# A helical minibinder against an Arcobacteraceae S24 family peptidase

The binder covers a surface of β-strands and adjoining loops on an S24 family peptidase from Arcobacteraceae. This surface mixes aromatic and aliphatic side chains with accessible backbone groups and charged residues, most of them acidic. The binder is a helical protein of 80 residues, and the target sequence may represent a single domain of the peptidase.

Target sequence: MYKLVNTKPINNPDYKPLKLSIKDLEREIKEKYEKKNYFDWYTVLDYEMEPEILFGQKVRVFKDNYIFTEKDIYLVVTPDGVLVRRLKIIDETVFLICTNKSCNNEKYLVDDINIIGKVSV

Starting binder sequence: MDRELARRIYEIAKHASEEERERGADIALQLLKEAERQGASEEEKLALMIMIVAINNVNGPLEALEATVRRMERRERERQ

All structures and binding outcomes described here are computed, and none is measured.

In the starting model, binder helix 2 lies against target Trp41, Phe55, Gly56 and Lys58. Helix 3 meets target Tyr42, Thr43, Leu45 and Phe55, while helix 4 reaches target Glu48, Asp80, Val82, Leu83 and Glu106. Each round compares a variant with the parent sequence, meaning the best design up to that point.

## Round 1: E44D and A67G

Predicted engagement of the target by the E44D/A67G variant wanes. In the parent, binder Ala67 on helix 4 rests against target Asp80, whereas binder Glu44 on helix 3 has no stable contact with the target. The variant cannot be placed with confidence.

Glycine removes the contacting methyl group and aspartate shortens an acidic side chain. Both are poorer helix formers than the residues they replace, so either could contribute to the loss. Neither change is kept.

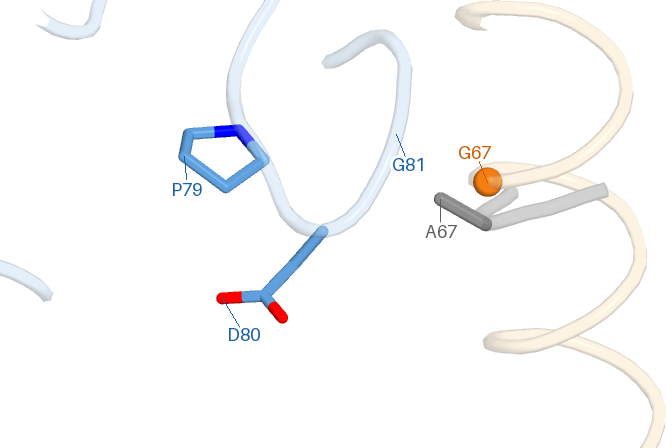
The A67G change near target Pro79, Asp80 and Gly81, with the old side chain in gray, the new residue in orange and target residues in blue. Only one of the repeated predictions is pictured each time, with dashes for its possible hydrogen bonds; the text follows the consensus of the predictions, so the two can differ.

## Round 2: N56L

Following N56L, modelled binding to the target is reduced. Binder Asn56 on helix 3 lies against target Tyr42 and hydrogen-bonds to the backbone of target Thr43. Leucine is similar in size, but its side chain cannot form that bond, which may explain why the variant has no reliable bound position. The parent sequence stays.

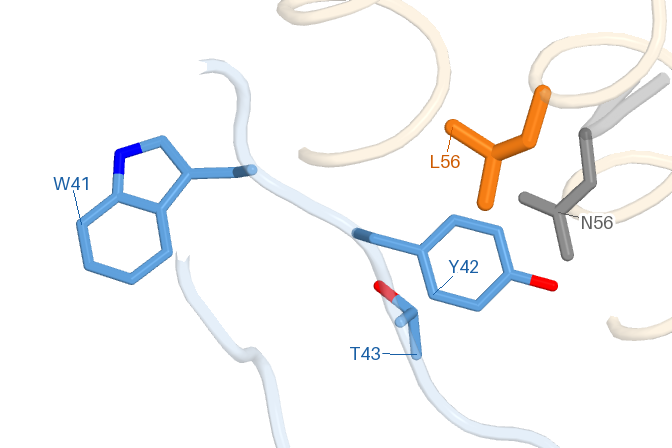
The N56L change beside target Trp41, Tyr42 and Thr43.

## Round 3: I12E and N57L

Variant I12E/N57L, assessed against the target, shows a large gain in predicted affinity. Binder position 12 on helix 1 makes no persistent target contact as either residue. On helix 3, binder Asn57 only grazes target Val82, whereas Leu57 packs against it. The binder also shifts: its Arg71 now lies against target Asp80, its Ala67 leaves that residue, and its Glu22 loses its packing with target Trp41.

Pairing leucine with a nonpolar valine is a plausible source of the gain, although the effects of the two changes cannot be separated here. Both enter the parent sequence.

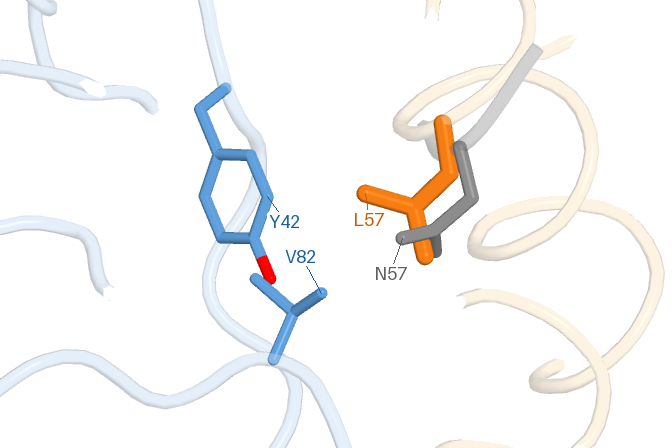
The N57L change with target Tyr42 and Val82.

## Round 4: R71V

Under R71V, computed affinity for the target goes down sharply. Binder Arg71 on helix 4 forms salt bridges with target Glu48 and Glu106 and lies against target Asp80 and Leu83. The valine variant has no dependable placement.

A short, neutral side chain cannot replace those salt bridges, and their loss probably outweighs any relief of repulsion from nearby target Arg85. The binder keeps Arg71.

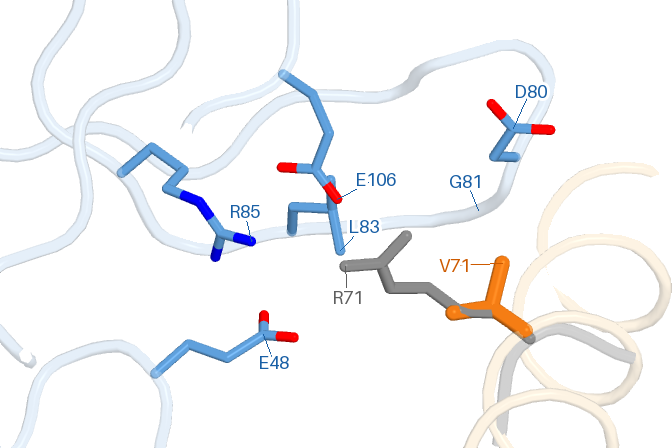
The R71V variant laid onto the earlier design's pose, with target Glu48, Asp80, Gly81, Leu83, Arg85 and Glu106.

## Round 5: N56E

Grafting N56E onto the parent sequence improves its predicted grip on the target. Like asparagine, binder Glu56 packs against target Tyr42 and Thr43 and bonds to the Thr43 backbone, but it also hydrogen-bonds to that threonine's side chain. As the binder shifts, its Leu29 moves from target Gly56 to Thr43, and its Ile52 loses contact with that threonine. Binder Ala67 replaces binder Arg71 against target Asp80.

A longer polar side chain may reach this strand more comfortably, though the repositioning could also contribute. N56E is carried forward.

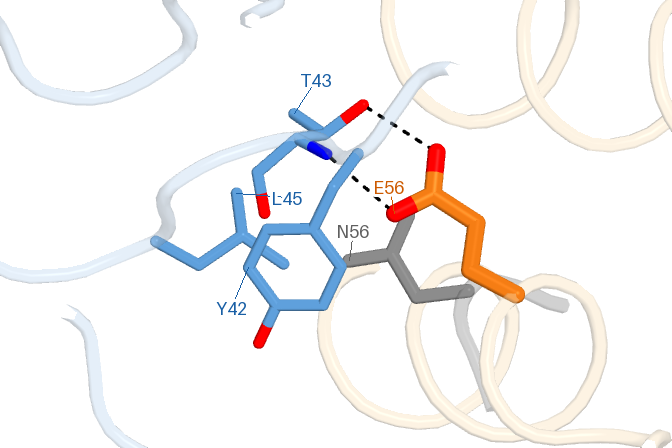
The N56E change with target Tyr42, Thr43 and Leu45.

## Round 6: L32K and I52V

Modelled engagement of the target by the L32K/I52V variant wanes greatly. In the parent, binder Leu32 on helix 2 contacts target Phe55, and binder Ile52 on helix 3 contacts target Leu45. No trustworthy bound arrangement emerges for the variant.

Lysine brings a charge to this nonpolar patch, while valine shortens the side chain covering it. Either or both could be responsible, and both are discarded.

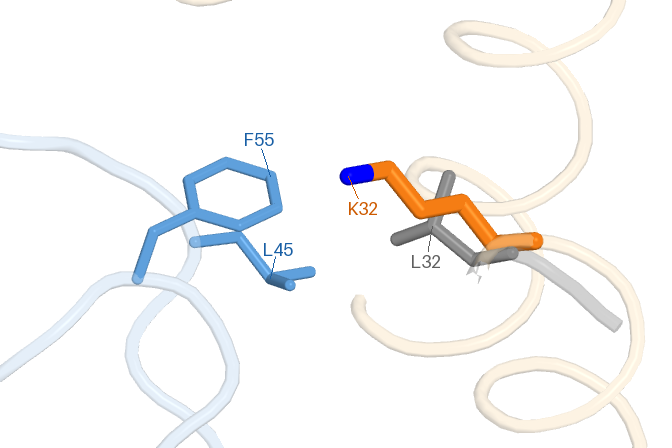
The L32K change with target Leu45 and Phe55, the variant laid onto the earlier design's pose.

## Round 7: E22P

Following E22P, predicted binding to the target is greatly reduced. Binder Glu22 on helix 2 only brushes target Trp41 in the parent. Pro22 holds no stable contact, and the binder changes position.

So light a contact seems insufficient to explain the loss. Proline lacks a backbone amide hydrogen and may distort the helix at this point. The change is dropped.

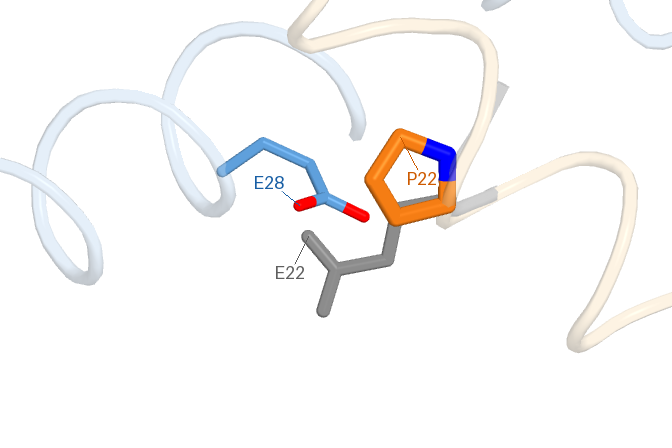
The E22P change with target Glu28, the old binder laid onto the new pose.

## Round 8: E56Q

Variant E56Q, assessed against the target, shows a gain in computed affinity. Binder Gln56 retains the packing with target Tyr42 and Thr43 and the bond to the Thr43 backbone, but gives up the bond to that threonine's side chain.

That extra bond therefore appears dispensable. Glutamine offers the reach of glutamate without its charge, and may cost less to remove from water. This fits the series at this position, where leucine fares worse than asparagine and the longer polar residues fare better. E56Q enters the parent sequence.

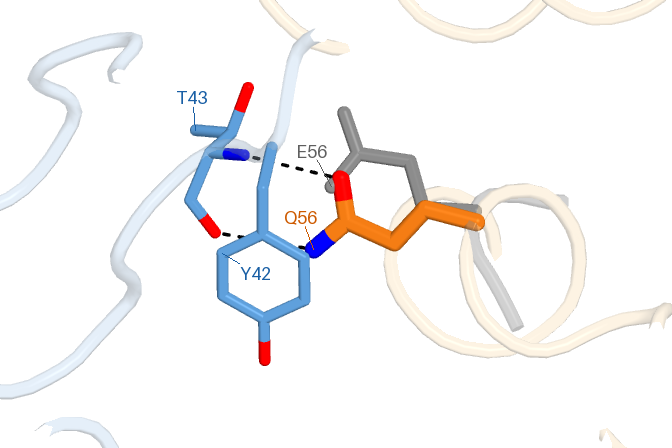
The E56Q change beside target Tyr42 and Thr43.

## Round 9: I52Q

Under I52Q, expected affinity for the target goes down. Binder Gln52 preserves the contact that isoleucine makes with target Leu45 and adds a hydrogen bond to target Thr43. Binder Gln56 also gains a bond to that threonine.

The added bonds may not repay the cost of placing a polar amide against a nonpolar side chain. The binder keeps Ile52.

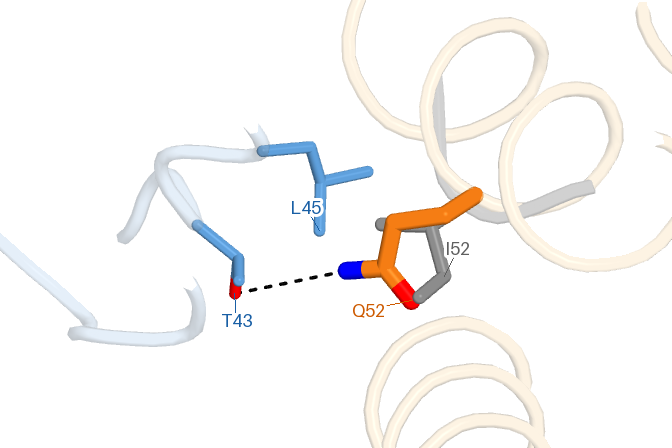
The I52Q change with target Thr43 and Leu45.

## Round 10: M49S

Grafting M49S onto the parent sequence leaves its modelled grip on the target about the same. Binder Met49 on helix 3 touches target Leu45 and Phe55, while the smaller serine reaches only Leu45. Contact with the aromatic ring from this position appears to add little. The change is not adopted.

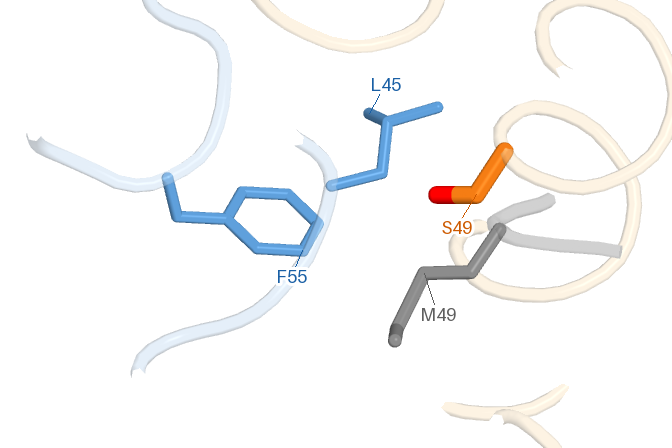
The M49S change with target Leu45 and Phe55.

## Round 11: A67R

Predicted engagement of the target by the A67R variant persists essentially unchanged. Where binder Ala67 rests on target Asp80, arginine lies against target Pro79 and hydrogen-bonds to the backbone of target Thr78. Binder Gln56 adds a bond to target Thr43.

The target loop seems to accommodate a much longer side chain, but the exchange of contacts brings no clear advantage. The parent sequence stays.

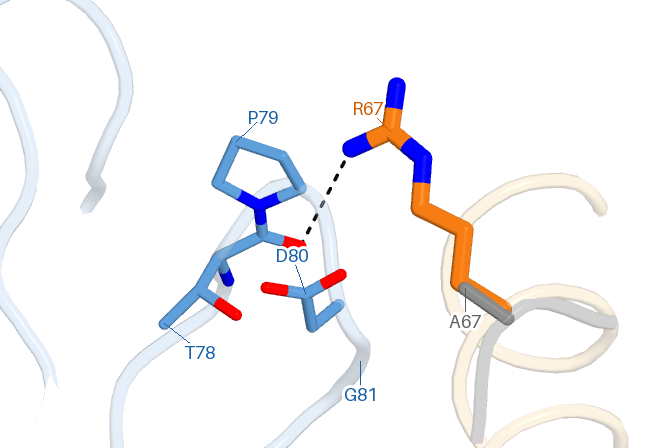
The A67R change with target Thr78, Pro79, Asp80 and Gly81.

## Round 12: M49V and R79F

Following M49V and R79F, computed binding to the target is reduced. Binder Val49 keeps the contact with target Leu45 but loses target Phe55. On helix 4, binder Arg79 lies against target Tyr47, whereas its phenylalanine replacement finds no lasting partner.

Serine at binder position 49 gives up the same Phe55 contact without an evident penalty. The cause here may instead be the lost tyrosine contact or valine's poor fit to a helix, and the paired changes leave this open. Neither is kept.

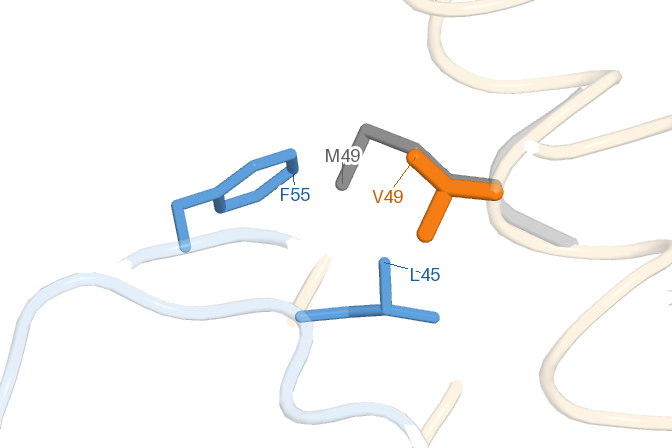
The M49V change with target Leu45 and Phe55, the old binder laid onto the new pose.

## Round 13: T68Y

Variant T68Y, assessed against the target, shows a large loss in predicted affinity. Binder Thr68 on helix 4 hydrogen-bonds to the backbone of target Val82, and the variant's position on the target is uncertain.

A bond from so short a side chain requires a close approach. Tyrosine carries its hydroxyl beyond a bulky ring, which probably both breaks the bond and crowds the interface. The binder keeps Thr68.

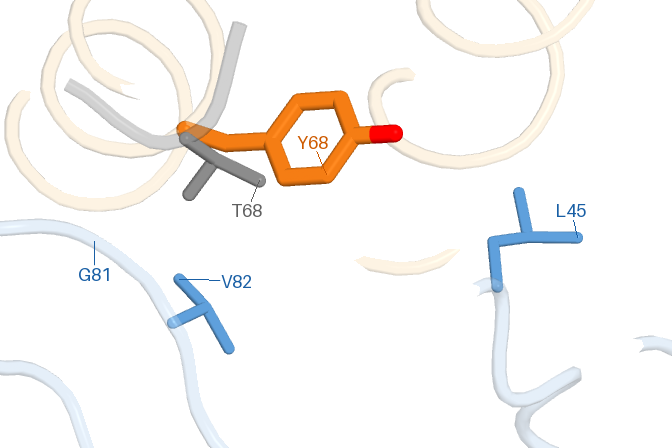
The T68Y change with target Leu45, Gly81 and Val82.

## Round 14: L57K

Under L57K, modelled affinity for the target goes down steeply. Binder Leu57 packs against target Val82, but lysine maintains no target contact. The binder moves, bringing its Glu22 against target Trp41, its Leu29 against target Gly56 and its Val58 against target Tyr42.

These new contacts do not compensate. As a single change, L57K supports the inference that a nonpolar side chain facing target Val82 matters. The parent sequence stays.

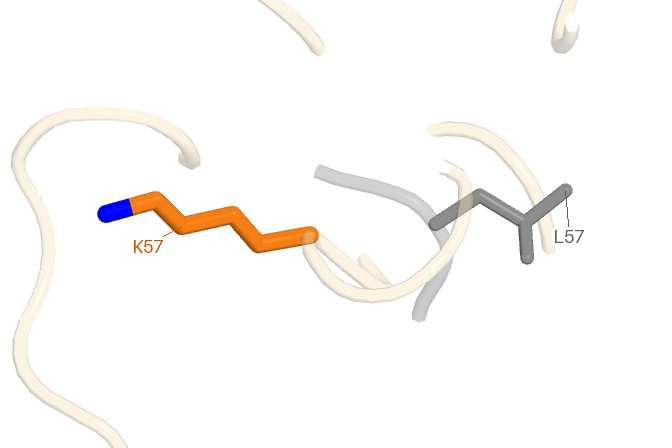
The L57K change, with the old binder laid onto the new pose and no target residue close enough to draw.

## Round 15: M49R

Grafting M49R onto the parent sequence loosens its predicted grip on the target. Binder Arg49 still touches target Phe55, but exchanges methionine's packing against target Leu45 for a hydrogen bond to its backbone. Binder Gln56 gains a bond to target Thr43.

A large charged group may be harder to accommodate beside these nonpolar residues than a small, neutral serine. The change is dropped.

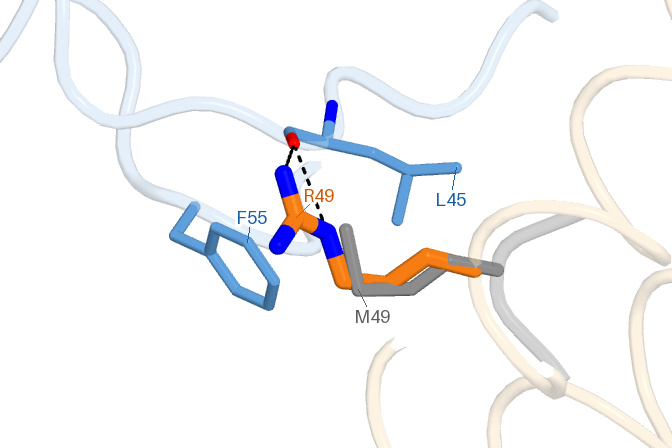
The M49R change with target Leu45 and Phe55.

## Round 16: E18P

Computed engagement of the target by the E18P variant remains much the same. Binder Glu18 sits near the like-charged target Asp40, and proline removes that pairing without making a stable contact, which suggests that the repulsion is minor.

Binder position 18 lies at the start of helix 2, where proline is generally better tolerated than farther in. This may explain the contrast with E22P. The change is not adopted.

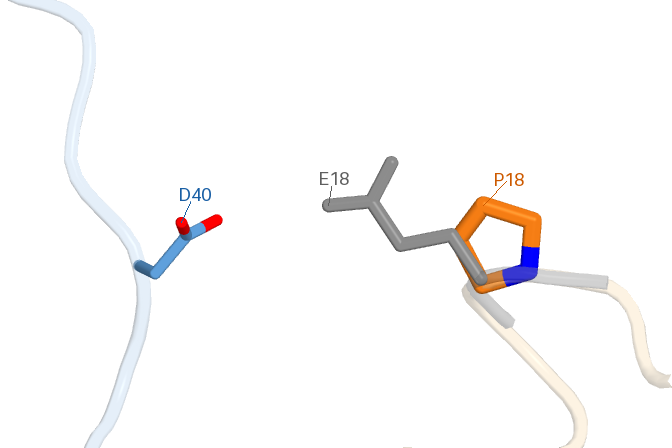
The E18P change near target Asp40.

## Round 17: A16L

Following A16L, expected binding to the target is essentially unaltered. Binder position 16 lies in a loop and has no persistent target contact as alanine or leucine, so the added nonpolar bulk apparently has nothing on the target to cover. Binder Gln56 gains a hydrogen bond to target Thr43 without evident benefit. The parent sequence stays.

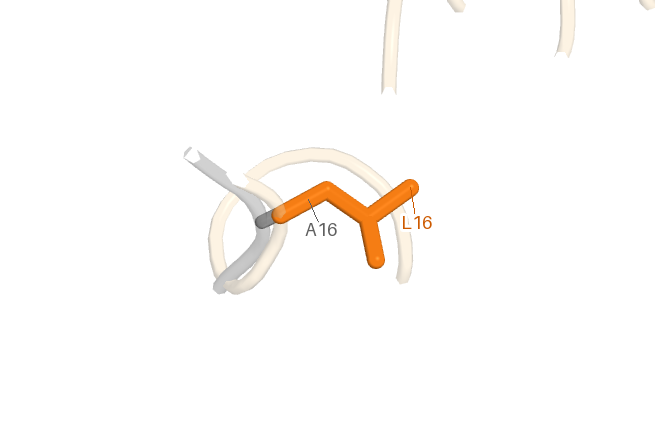
The A16L change, with no target residue near enough to draw.

## Round 18: D26R

Variant D26R, assessed against the target, shows a loss in modelled affinity. Binder Asp26 on helix 2 forms a salt bridge with target Lys58, whereas arginine holds no stable contact. Reversing the charge removes an attraction and may introduce repulsion, which plausibly accounts for the result. The binder keeps Asp26.

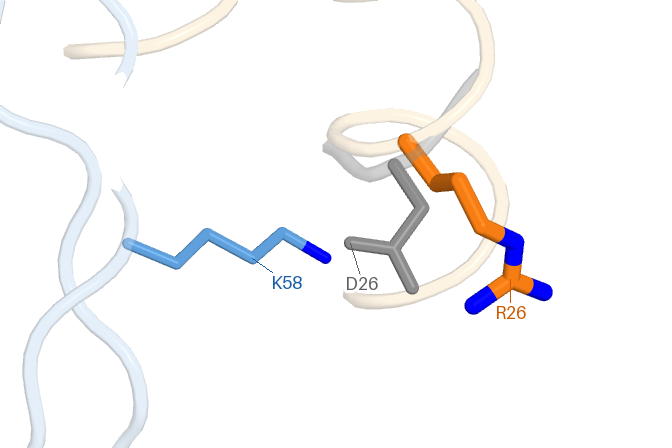
The D26R change near target Lys58.

## Round 19: M49L

Under M49L, predicted affinity for the target goes down. Binder Leu49 contacts target Leu45 and Phe55 just as methionine does, and binder Gln56 gains a hydrogen bond to target Thr43. The contacts do not explain the loss, and the change is discarded.

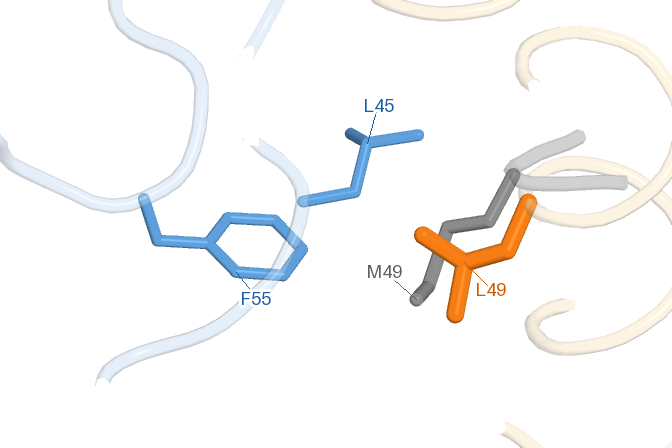
The M49L change with target Leu45 and Phe55.

## The best design

The best design is the parent sequence established in round 8. It differs from the start by I12E, N56Q and N57L, is predicted to bind far better, and has a confidently modelled interface.

Final binder sequence: MDRELARRIYEEAKHASEEERERGADIALQLLKEAERQGASEEEKLALMIMIVAIQLVNGPLEALEATVRRMERRERERQ

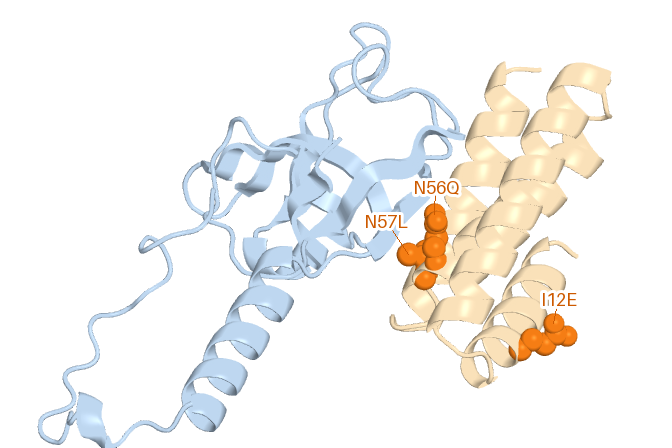
The whole final complex, with the target in pale blue, the binder in pale orange and the side chains that differ from the start as orange spheres.

## What this target wants from a binder

On binder helix 3, the predictions favor nonpolar packing around a polar link to the target backbone. Glutamine is the best residue tried at binder position 56, where it lies against target Tyr42 and bonds to the backbone of target Thr43. Beside it, binder Leu57 covers target Val82 and binder Ile52 covers target Leu45.

On helix 4, they favor a compact hydrogen-bonding residue, binder Thr68, at the backbone of target Val82, and a long cation, binder Arg71, reaching target Glu48 and Glu106. On helix 2, they favor an acid at binder position 26 opposite target Lys58. The final model also pairs binder Leu32 with target Phe55, binder Arg75 with target Glu48 and binder Arg79 with target Tyr47, although no round isolates their contributions.

Serine at binder position 49, arginine at 67, proline at 18 and leucine at 16 are each tolerated without predicted gain. Position 49 is nevertheless selective, since both leucine and arginine fare worse than methionine.

The predictions argue against a positive charge at binder position 26 or 57, a polar amide at 52, a nonpolar replacement at 56 or 71, a bulky ring at 68 and proline at 22. Extra hydrogen bonds alone are a poor guide on this surface, as several variants gain them with no improvement in predicted binding.